# Side-chain replacements in a minibinder for a bacterial molybdenum-pterin-binding protein

The target is a bacterial molybdenum-pterin-binding protein, or possibly one domain of it.

Target sequence: MRYQIKYKVWLEKDGEIIMGLGREKLLKEIQKQGSISKAAKELGISYKKAWSFLKAMEKRLGTKLVETKRGGEKGGGAVLTEEAQKLIKEFEKLVKRFEGVKKRAESNG

Starting binder sequence: DEIDPANYSEEELERMAEELAEHARQVFREEYGSSELPEEELEAIGRRAARKLLANPELTRRLKRDRRLFRRFIRRQIVALLLFQ

The predicted pose of the binder on its target:
Amino acid sequence: MRYQIKYKVWLEKDGEIIMGLGREKLLKEIQKQGSISKAAKELGISYKKAWSFLKAMEKRLGTKLVETKRGGEKGGGAVLTEEAQKLIKEFEKLVKRFEGVKKRAESNG
Amino acid sequence: DEIDPANYSEEELERMAEELAEHARQVFREEYGSSELPEEELEAIGRRAARKLLANPELTRRLKRDRRLFRRFIRRQIVALLLFQ
């Protein structure tokens, strides 16, 4: 009998979420667009909601993840901090490890 | 925003929800590799998406004719679910 392994990964600090697939997508879209407003629009969430997620992550982590720059014509520009880019990379490495475990287990079973 | 049940059958909702859940599975797989959502979450996405489409026939027609808009619609339902994690 064969089975398929499913998983979902997220990170918590002190019982509160700081990173997951959705939050990673938000950060990467901000990086791609250079704008929180444009990223929110692309992902179908309000600007206020996007800000709320970012502020919560920053508070829980104790560090900035997005810096805003004045000078953008359609709102302020935004860039990811080094901390945010590092968080994304570490999260992706972790997901890859889980995927590897899944693939090995499904091949051996 | 609430859909009046008298405007469509429960059978129609479930049929569309199953179809949309399969689309969500495909979109999620393409964007997150081999990660997979639990079946219960896919079903929730499918039902939410189906209710939106049954409430808006004009949107439904547009999405059927524009694959990029359809994929974007599905992606947005997925993102909403993921952000509540």

All structures and outcomes here are computed, and none has been confirmed by experiment.

## 1. E39Q + E41D + L69A

In the binder's second helix, E39 and E41 form salt bridges with target K6 and K8, respectively. L69, in the fourth helix, makes no lasting contact. The replacements are predicted to be tolerated without gain, so the starting design remains the running best. D41 keeps the bridge to K8, while Q39 and A69 engage nothing, suggesting that the bridge from position 39 is dispensable.

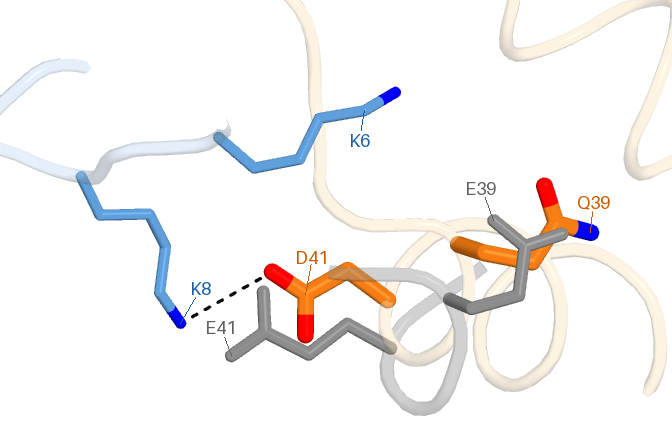
E41D and E39Q near target K6 and K8, with old side chains in gray, new ones in orange and target residues in blue. Throughout, dashed lines are the polar contacts of just the one model drawn; the text follows the consensus of the predictions, so the two can differ.

## 2. R75W + L83F

Both positions lie in the binder's fourth helix, where R75 pairs with target E42, close to the like-charged K25, and L83 nestles among target G22, R23, I45 and F53. The predicted effect is negative, and the binder can no longer be placed reliably. Phenylalanine may overfill the leucine's site, although the bulky, uncharged tryptophan could also be responsible.

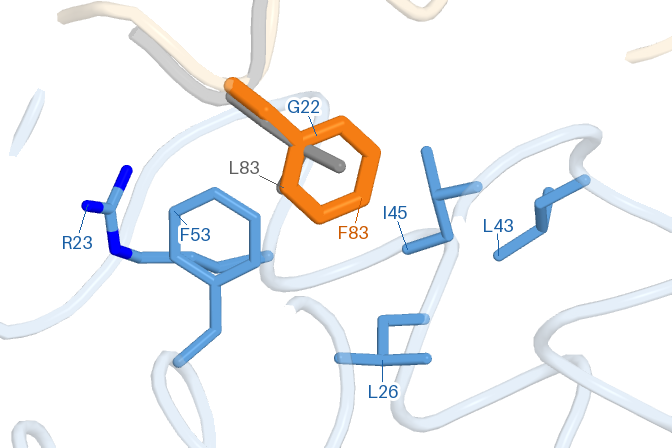
L83F beside target G22, R23, L26, L43, I45 and F53.

## 3. R76F + L82N

Binder R76 hydrogen-bonds to the backbone of target K41 and E42 and lies against L43 and G44. Further along the same helix, L82 covers target L21 and G22. The modelled interaction gets weaker, with no dependable arrangement of the chains. Phenylalanine cannot donate those hydrogen bonds, and asparagine offers little nonpolar surface, so either could explain the loss.

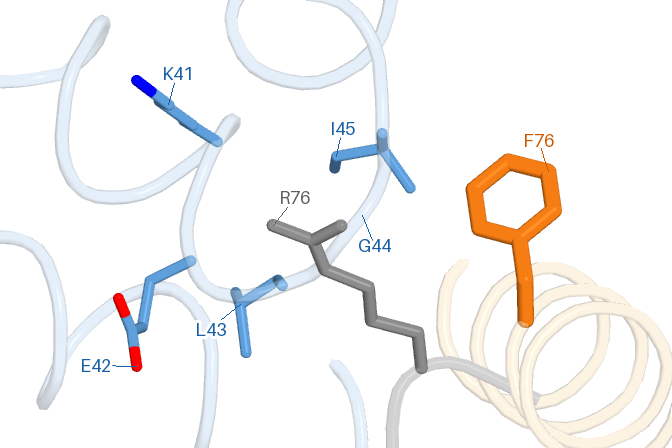
R76F with target K41, E42, L43, G44 and I45.

## 4. E36R + L83S + F84M

Binder loop residue E36 forms a salt bridge with target K6, while L83 fills the site beside target F53 and F84 leans on target K49. This design is inferior by the score, and its binding mode is uncertain. Plausibly, serine leaves the leucine's site underfilled and arginine repels K6. The methionine's role cannot be separated from theirs.

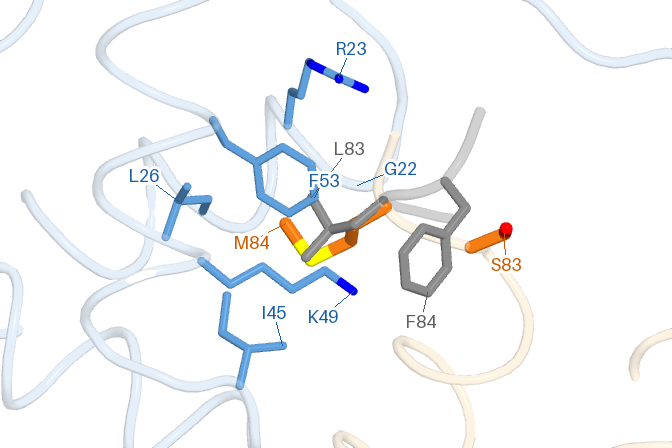
F84M and L83S near target G22, R23, L26, I45, K49 and F53.

## 5. Y32H + R72E + R75D

Y32, in the binder's first helix, rests on target L21, and both arginines form salt bridges with target E42. The combination is predicted to be damaging and yields no trustworthy complex. Acids facing E42 probably turn attraction into repulsion, and histidine may cover L21 less well than tyrosine.

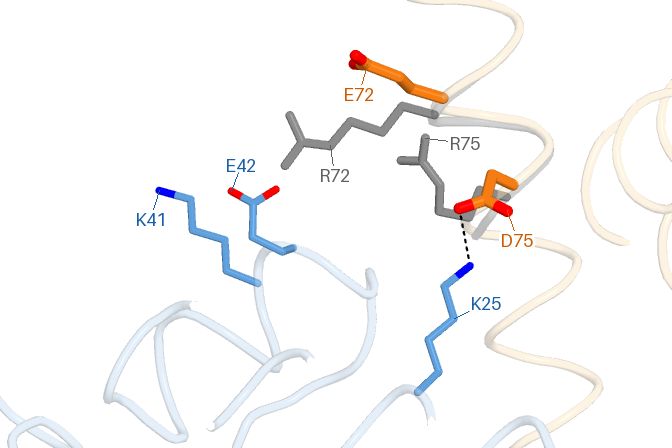
R75D and R72E with target K25, K41 and E42.

## 6. L37M + L82M

Binder L37, in a loop, only grazes target K6 and K8, whereas L82 sits against target L21 and G22. The predicted effect is negative, leaving the binder's placement in doubt. Methionine is also nonpolar, so the leucine's branched shape may matter at one or both positions.

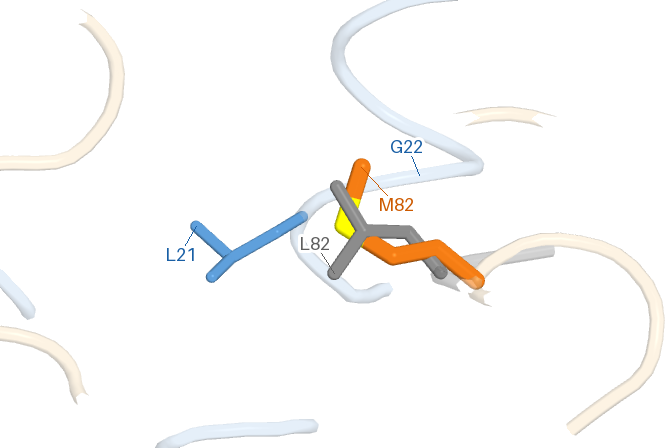
L82M beside target L21 and G22.

## 7. E41D + R76Q

Binder E41 pairs with target K8, and R76 hydrogen-bonds to the backbone of target K41 and E42. The modelled interaction gets stronger, and this design becomes the running best. D41 retains the salt bridge, and Q76 preserves the hydrogen bonds along with the packing against target L43 and G44. Elsewhere, binder P38 settles against target K8, and R72 against target E42.

An amide can satisfy backbone groups without bringing positive charge near target K41, which may help. E41D brought no gain in design 1, hinting that R76Q contributes, but no design isolates it.

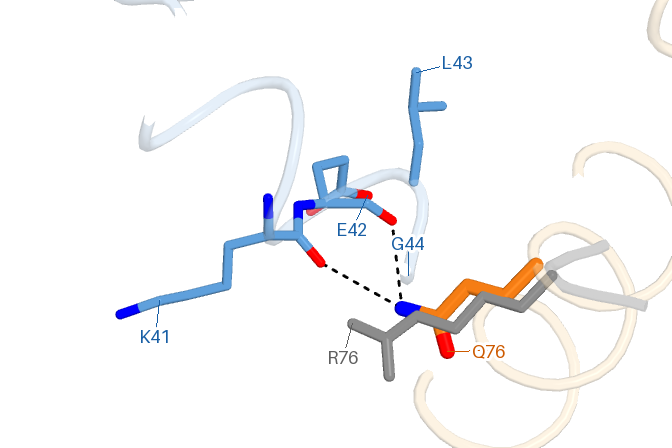
R76Q with target K41, E42, L43 and G44.

## 8. F84W + Q85A

At the binder's C-terminus, F84 now lies against target K49 and F53, and Q85 brushes target K8. By the score, the result is inferior to the running best. W84 holds no consistent contact, and A85 only skims target I17. The larger ring may be hard to accommodate here, though removing the glutamine could also contribute.

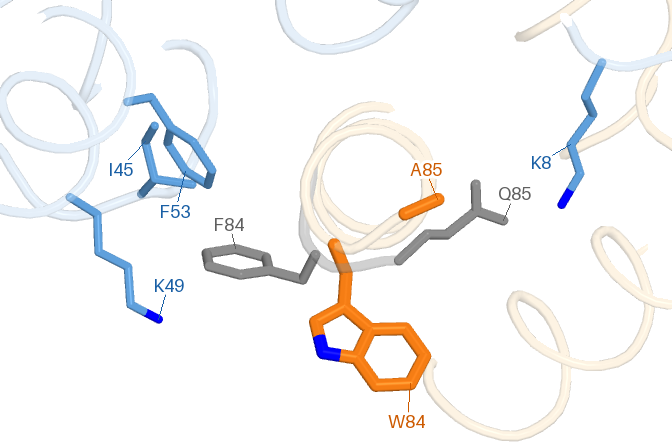
F84W and Q85A near target K8, I45, K49 and F53.

## 9. R72W + L82D

Binder R72 pairs with target E42 and hydrogen-bonds to the backbone of target K41, while L82 covers target L21 and G22. The pair is predicted to be severely damaging, and no credible complex emerges. Burying aspartate against a nonpolar patch is probably costly, and tryptophan cannot supply the salt bridge.

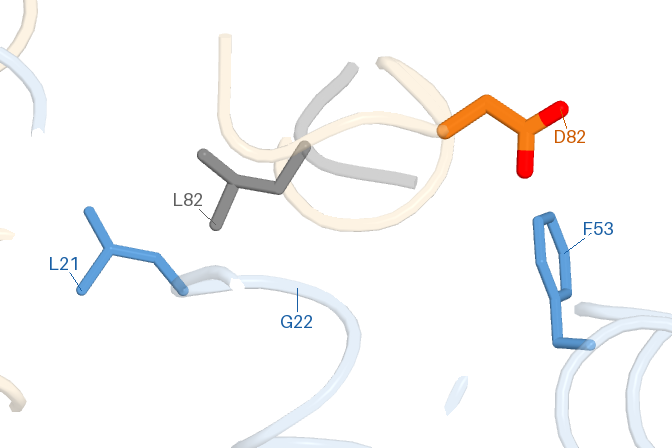
L82D, overlaid on the earlier design's pose, with target L21, G22 and F53.

## 10. L37E + L83I

Binder L37 has only marginal contact with target K6, while L83 is enclosed by target G22, R23, I45 and F53. The modelled interaction gets much weaker, and its geometry becomes unreliable. Isoleucine branches closer to the backbone and may fit this site poorly. Alternatively, glutamate may unsettle the binder's loop.

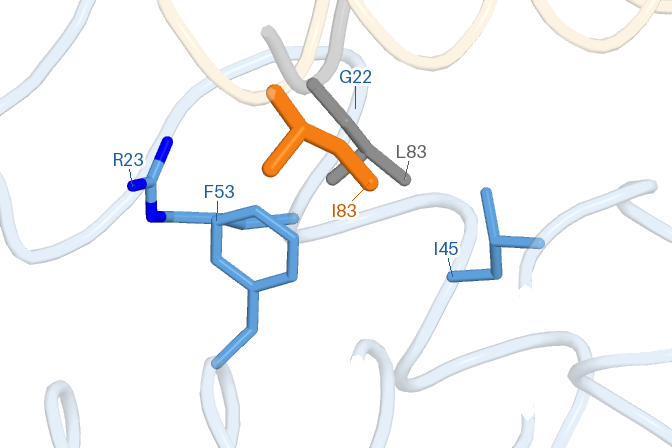
L83I among target G22, R23, I45 and F53.

## 11. P38E + D66R + V79L

In the binder's loops, P38 rests against target K8 and D66 makes no regular contact. V79, in the fourth helix, meets target L43. The predicted effect is strongly negative, with no well-defined docking. Losing proline may loosen its loop, and leucine may be too long for the space beside L43. The contacts say nothing about D66R.

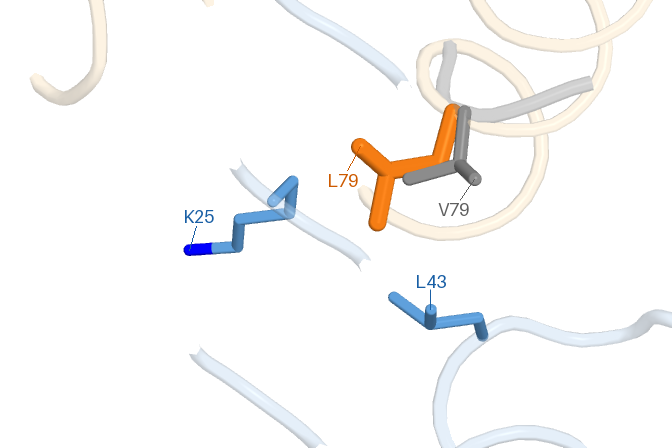
V79L next to target K25 and L43.

## 12. P38Y + V79R

Binder P38 and V79, which meet target K8 and L43 respectively, are now exchanged for larger residues. This design is far inferior by the score and cannot be positioned with confidence. The same explanations may apply, with arginine also bringing positive charge near target K25. Because both positions again change together, their effects remain entangled.

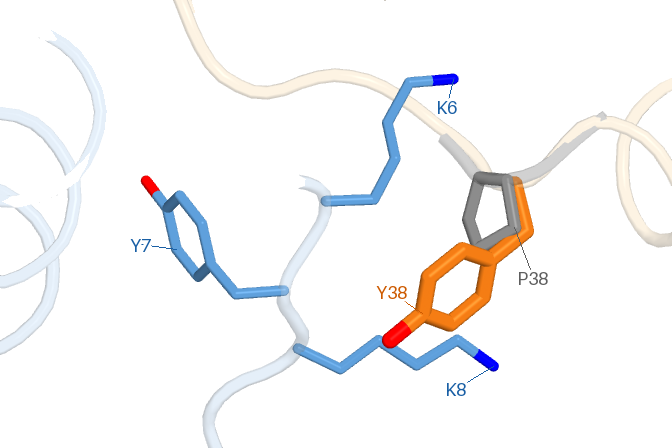
P38Y, superimposed on the earlier design's pose, with target K6, Y7 and K8.

## 13. S34D + S35L

Both serines lie in the loop after the binder's first helix. S34 hydrogen-bonds to target E99 and K103, and S35 to target Y7. The replacements are predicted to be advantageous and enter the running best. D34 forms a salt bridge with K103, and L35 reaches target L21 and V95, although binder R72 loses its packing against target E42. A charge pair and new nonpolar contact apparently outweigh the serines' hydrogen bonds, but their shares are unknown.

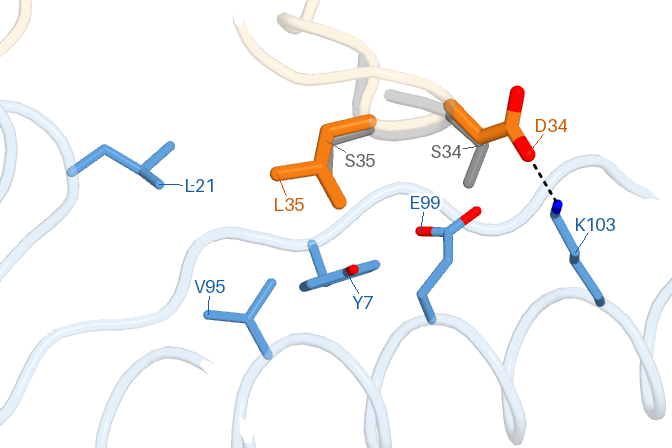
S35L and S34D with target Y7, L21, V95, E99 and K103.

## 14. L13A + A21V

L13 and A21 belong to the binder's first helix, and neither has a persistent contact with the target. The predicted effect is positive, and both replacements are carried forward. The new residues also stay clear of the target, while binder R72 regains its packing against target E42. Direct contacts do not explain the gain, which may reflect an adjustment within the binder.

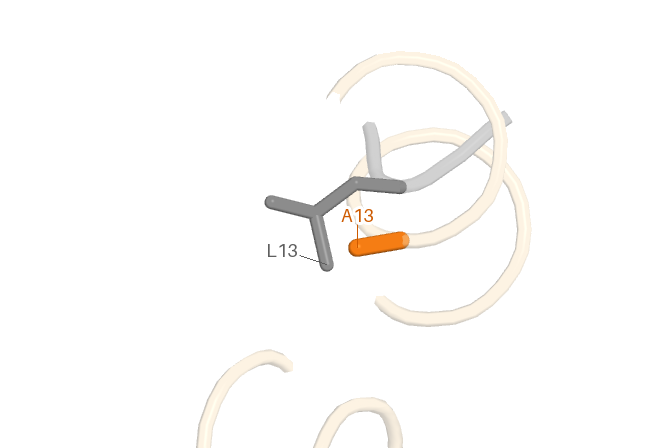
L13A, with no target residue close enough to be drawn.

## 15. L37P + P38M + F84L

Binder L37 lightly contacts target K6, P38 lies against target K8, and F84 now meets target I45, K49 and F53. The modelled interaction becomes far weaker, and the binding mode is unresolved. Shifting the proline by one position probably reshapes the loop, but an effect of F84L cannot be excluded.

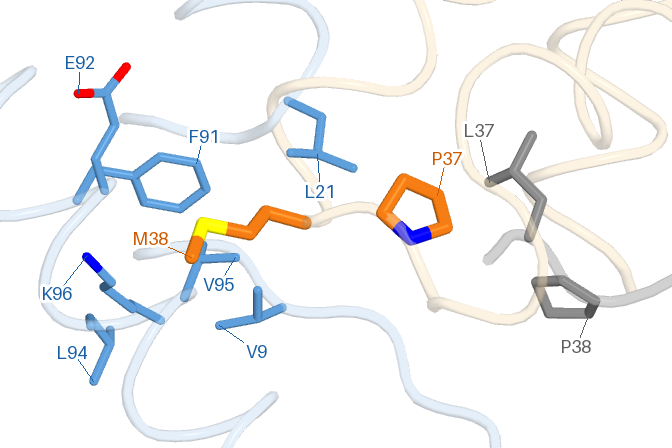
P38M and L37P, laid onto the earlier design's pose, with target V9, L21, F91, E92, L94, V95 and K96.

## 16. L82F + L83R

Binder L82 covers target L21 and G22, and L83 contacts target G22, R23 and F53. Replacing them is predicted to be highly damaging, with no reliable placement of the binder. Arginine would put positive charge into a largely nonpolar site beside R23, and phenylalanine may crowd the helix carrying G22.

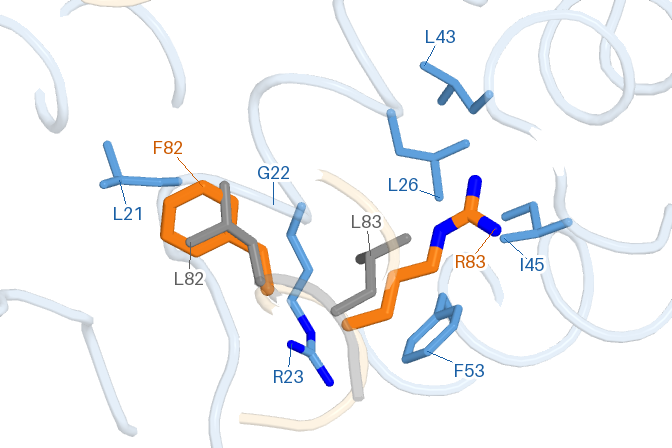
L83R and L82F, overlaid on the earlier design's pose, with target L21, G22, R23, L26, L43, I45 and F53.

## 17. E18R + R75A

E18, in the binder's first helix, does not engage the target, while R75 now pairs with target E29 and E42, still close to K25. The score is essentially unchanged, and the running best stands. Neither new residue makes a lasting contact, and binder Y32 loses its interactions with target L21 and K25. The R75 salt bridges thus seem dispensable, perhaps because repulsion from K25 offsets them.

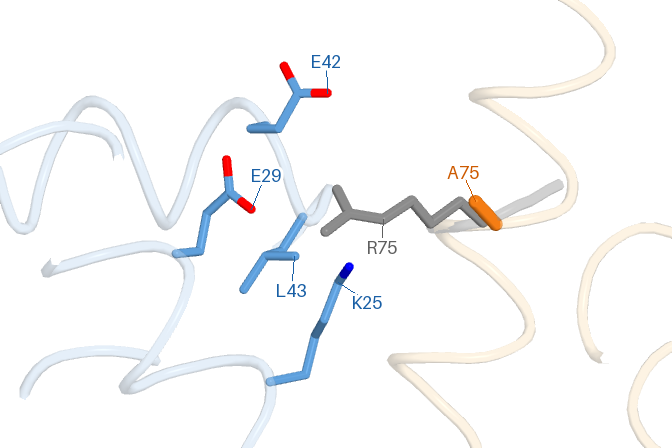
R75A near target K25, E29, E42 and L43.

## 18. A6G + L81Y + F84E

Binder A6, in the first helix, and L81, in the fourth, have no sustained target contacts, whereas F84 lies against target I45, K49 and F53. This design is superior by the score and becomes the running best. G6 and Y81 remain off the interface, and E84 only brushes K49. New contacts appear elsewhere: a backbone hydrogen bond between binder E31 and target K25, and packing of binder D41 and V79 against target K8 and K25, respectively.

Glutamate may suit the positive surroundings of K49, but no salt bridge is seen. The binder may instead seat itself a little differently, and no single replacement can be credited.

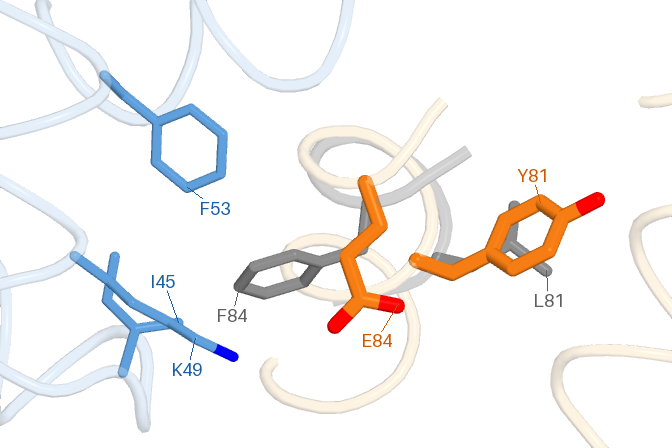
F84E and L81Y near target I45, K49 and F53.

## The resulting design and the target's preferences

Design 18 is the best overall, far superior to the start by the score, with a confidently predicted interface. It carries A6G + L13A + A21V + S34D + S35L + E41D + R76Q + L81Y + F84E.

Final binder sequence: DEIDPGNYSEEEAERMAEELVEHARQVFREEYGDLELPEEDLEAIGRRAARKLLANPELTRRLKRDRRLFRRFIRQQIVAYLLEQ

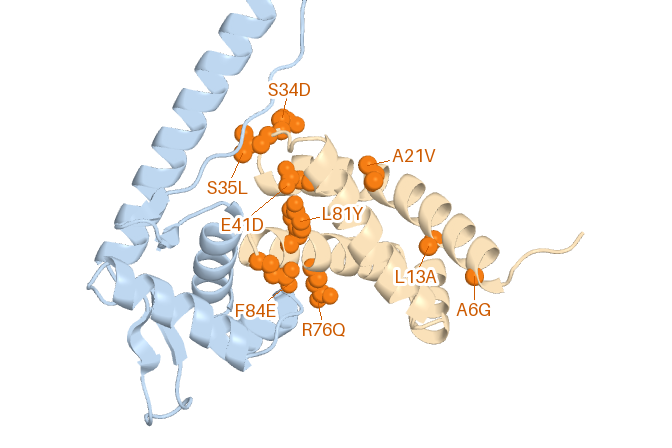
The final complex, with the target in pale blue, the binder in pale orange and the side chains that differ from the start as orange spheres.

The predictions favor a closely fitted nonpolar core: binder V79 against target L43 and K25, L82 against L21 and G22, and L83 among G22, R23, L26 and F53. Every design altering one of these three fares worse, although always with other replacements present. Binder F28 and Y32 add aromatic cover over target L21, and L35 extends the nonpolar contact to target V95.

Around this core, the predictions favor complementary polar groups: acids at binder positions 31 and 41 for target K25 and K8, arginine at 72 for target E42, and a hydrogen-bond donor such as glutamine at 76 for the backbone of E42. D34 accompanies a gain, but its bridge to target K103 is absent from the final model. The salt bridges from binder E39 and R75 appear optional, and position 84 needs no aromatic ring.

The changes to avoid, by these predictions, are enlarging, reshaping or adding polarity to binder positions 79, 82 and 83, placing acids opposite target E42, and disturbing L37 and P38 in the loop that passes target K6 and K8.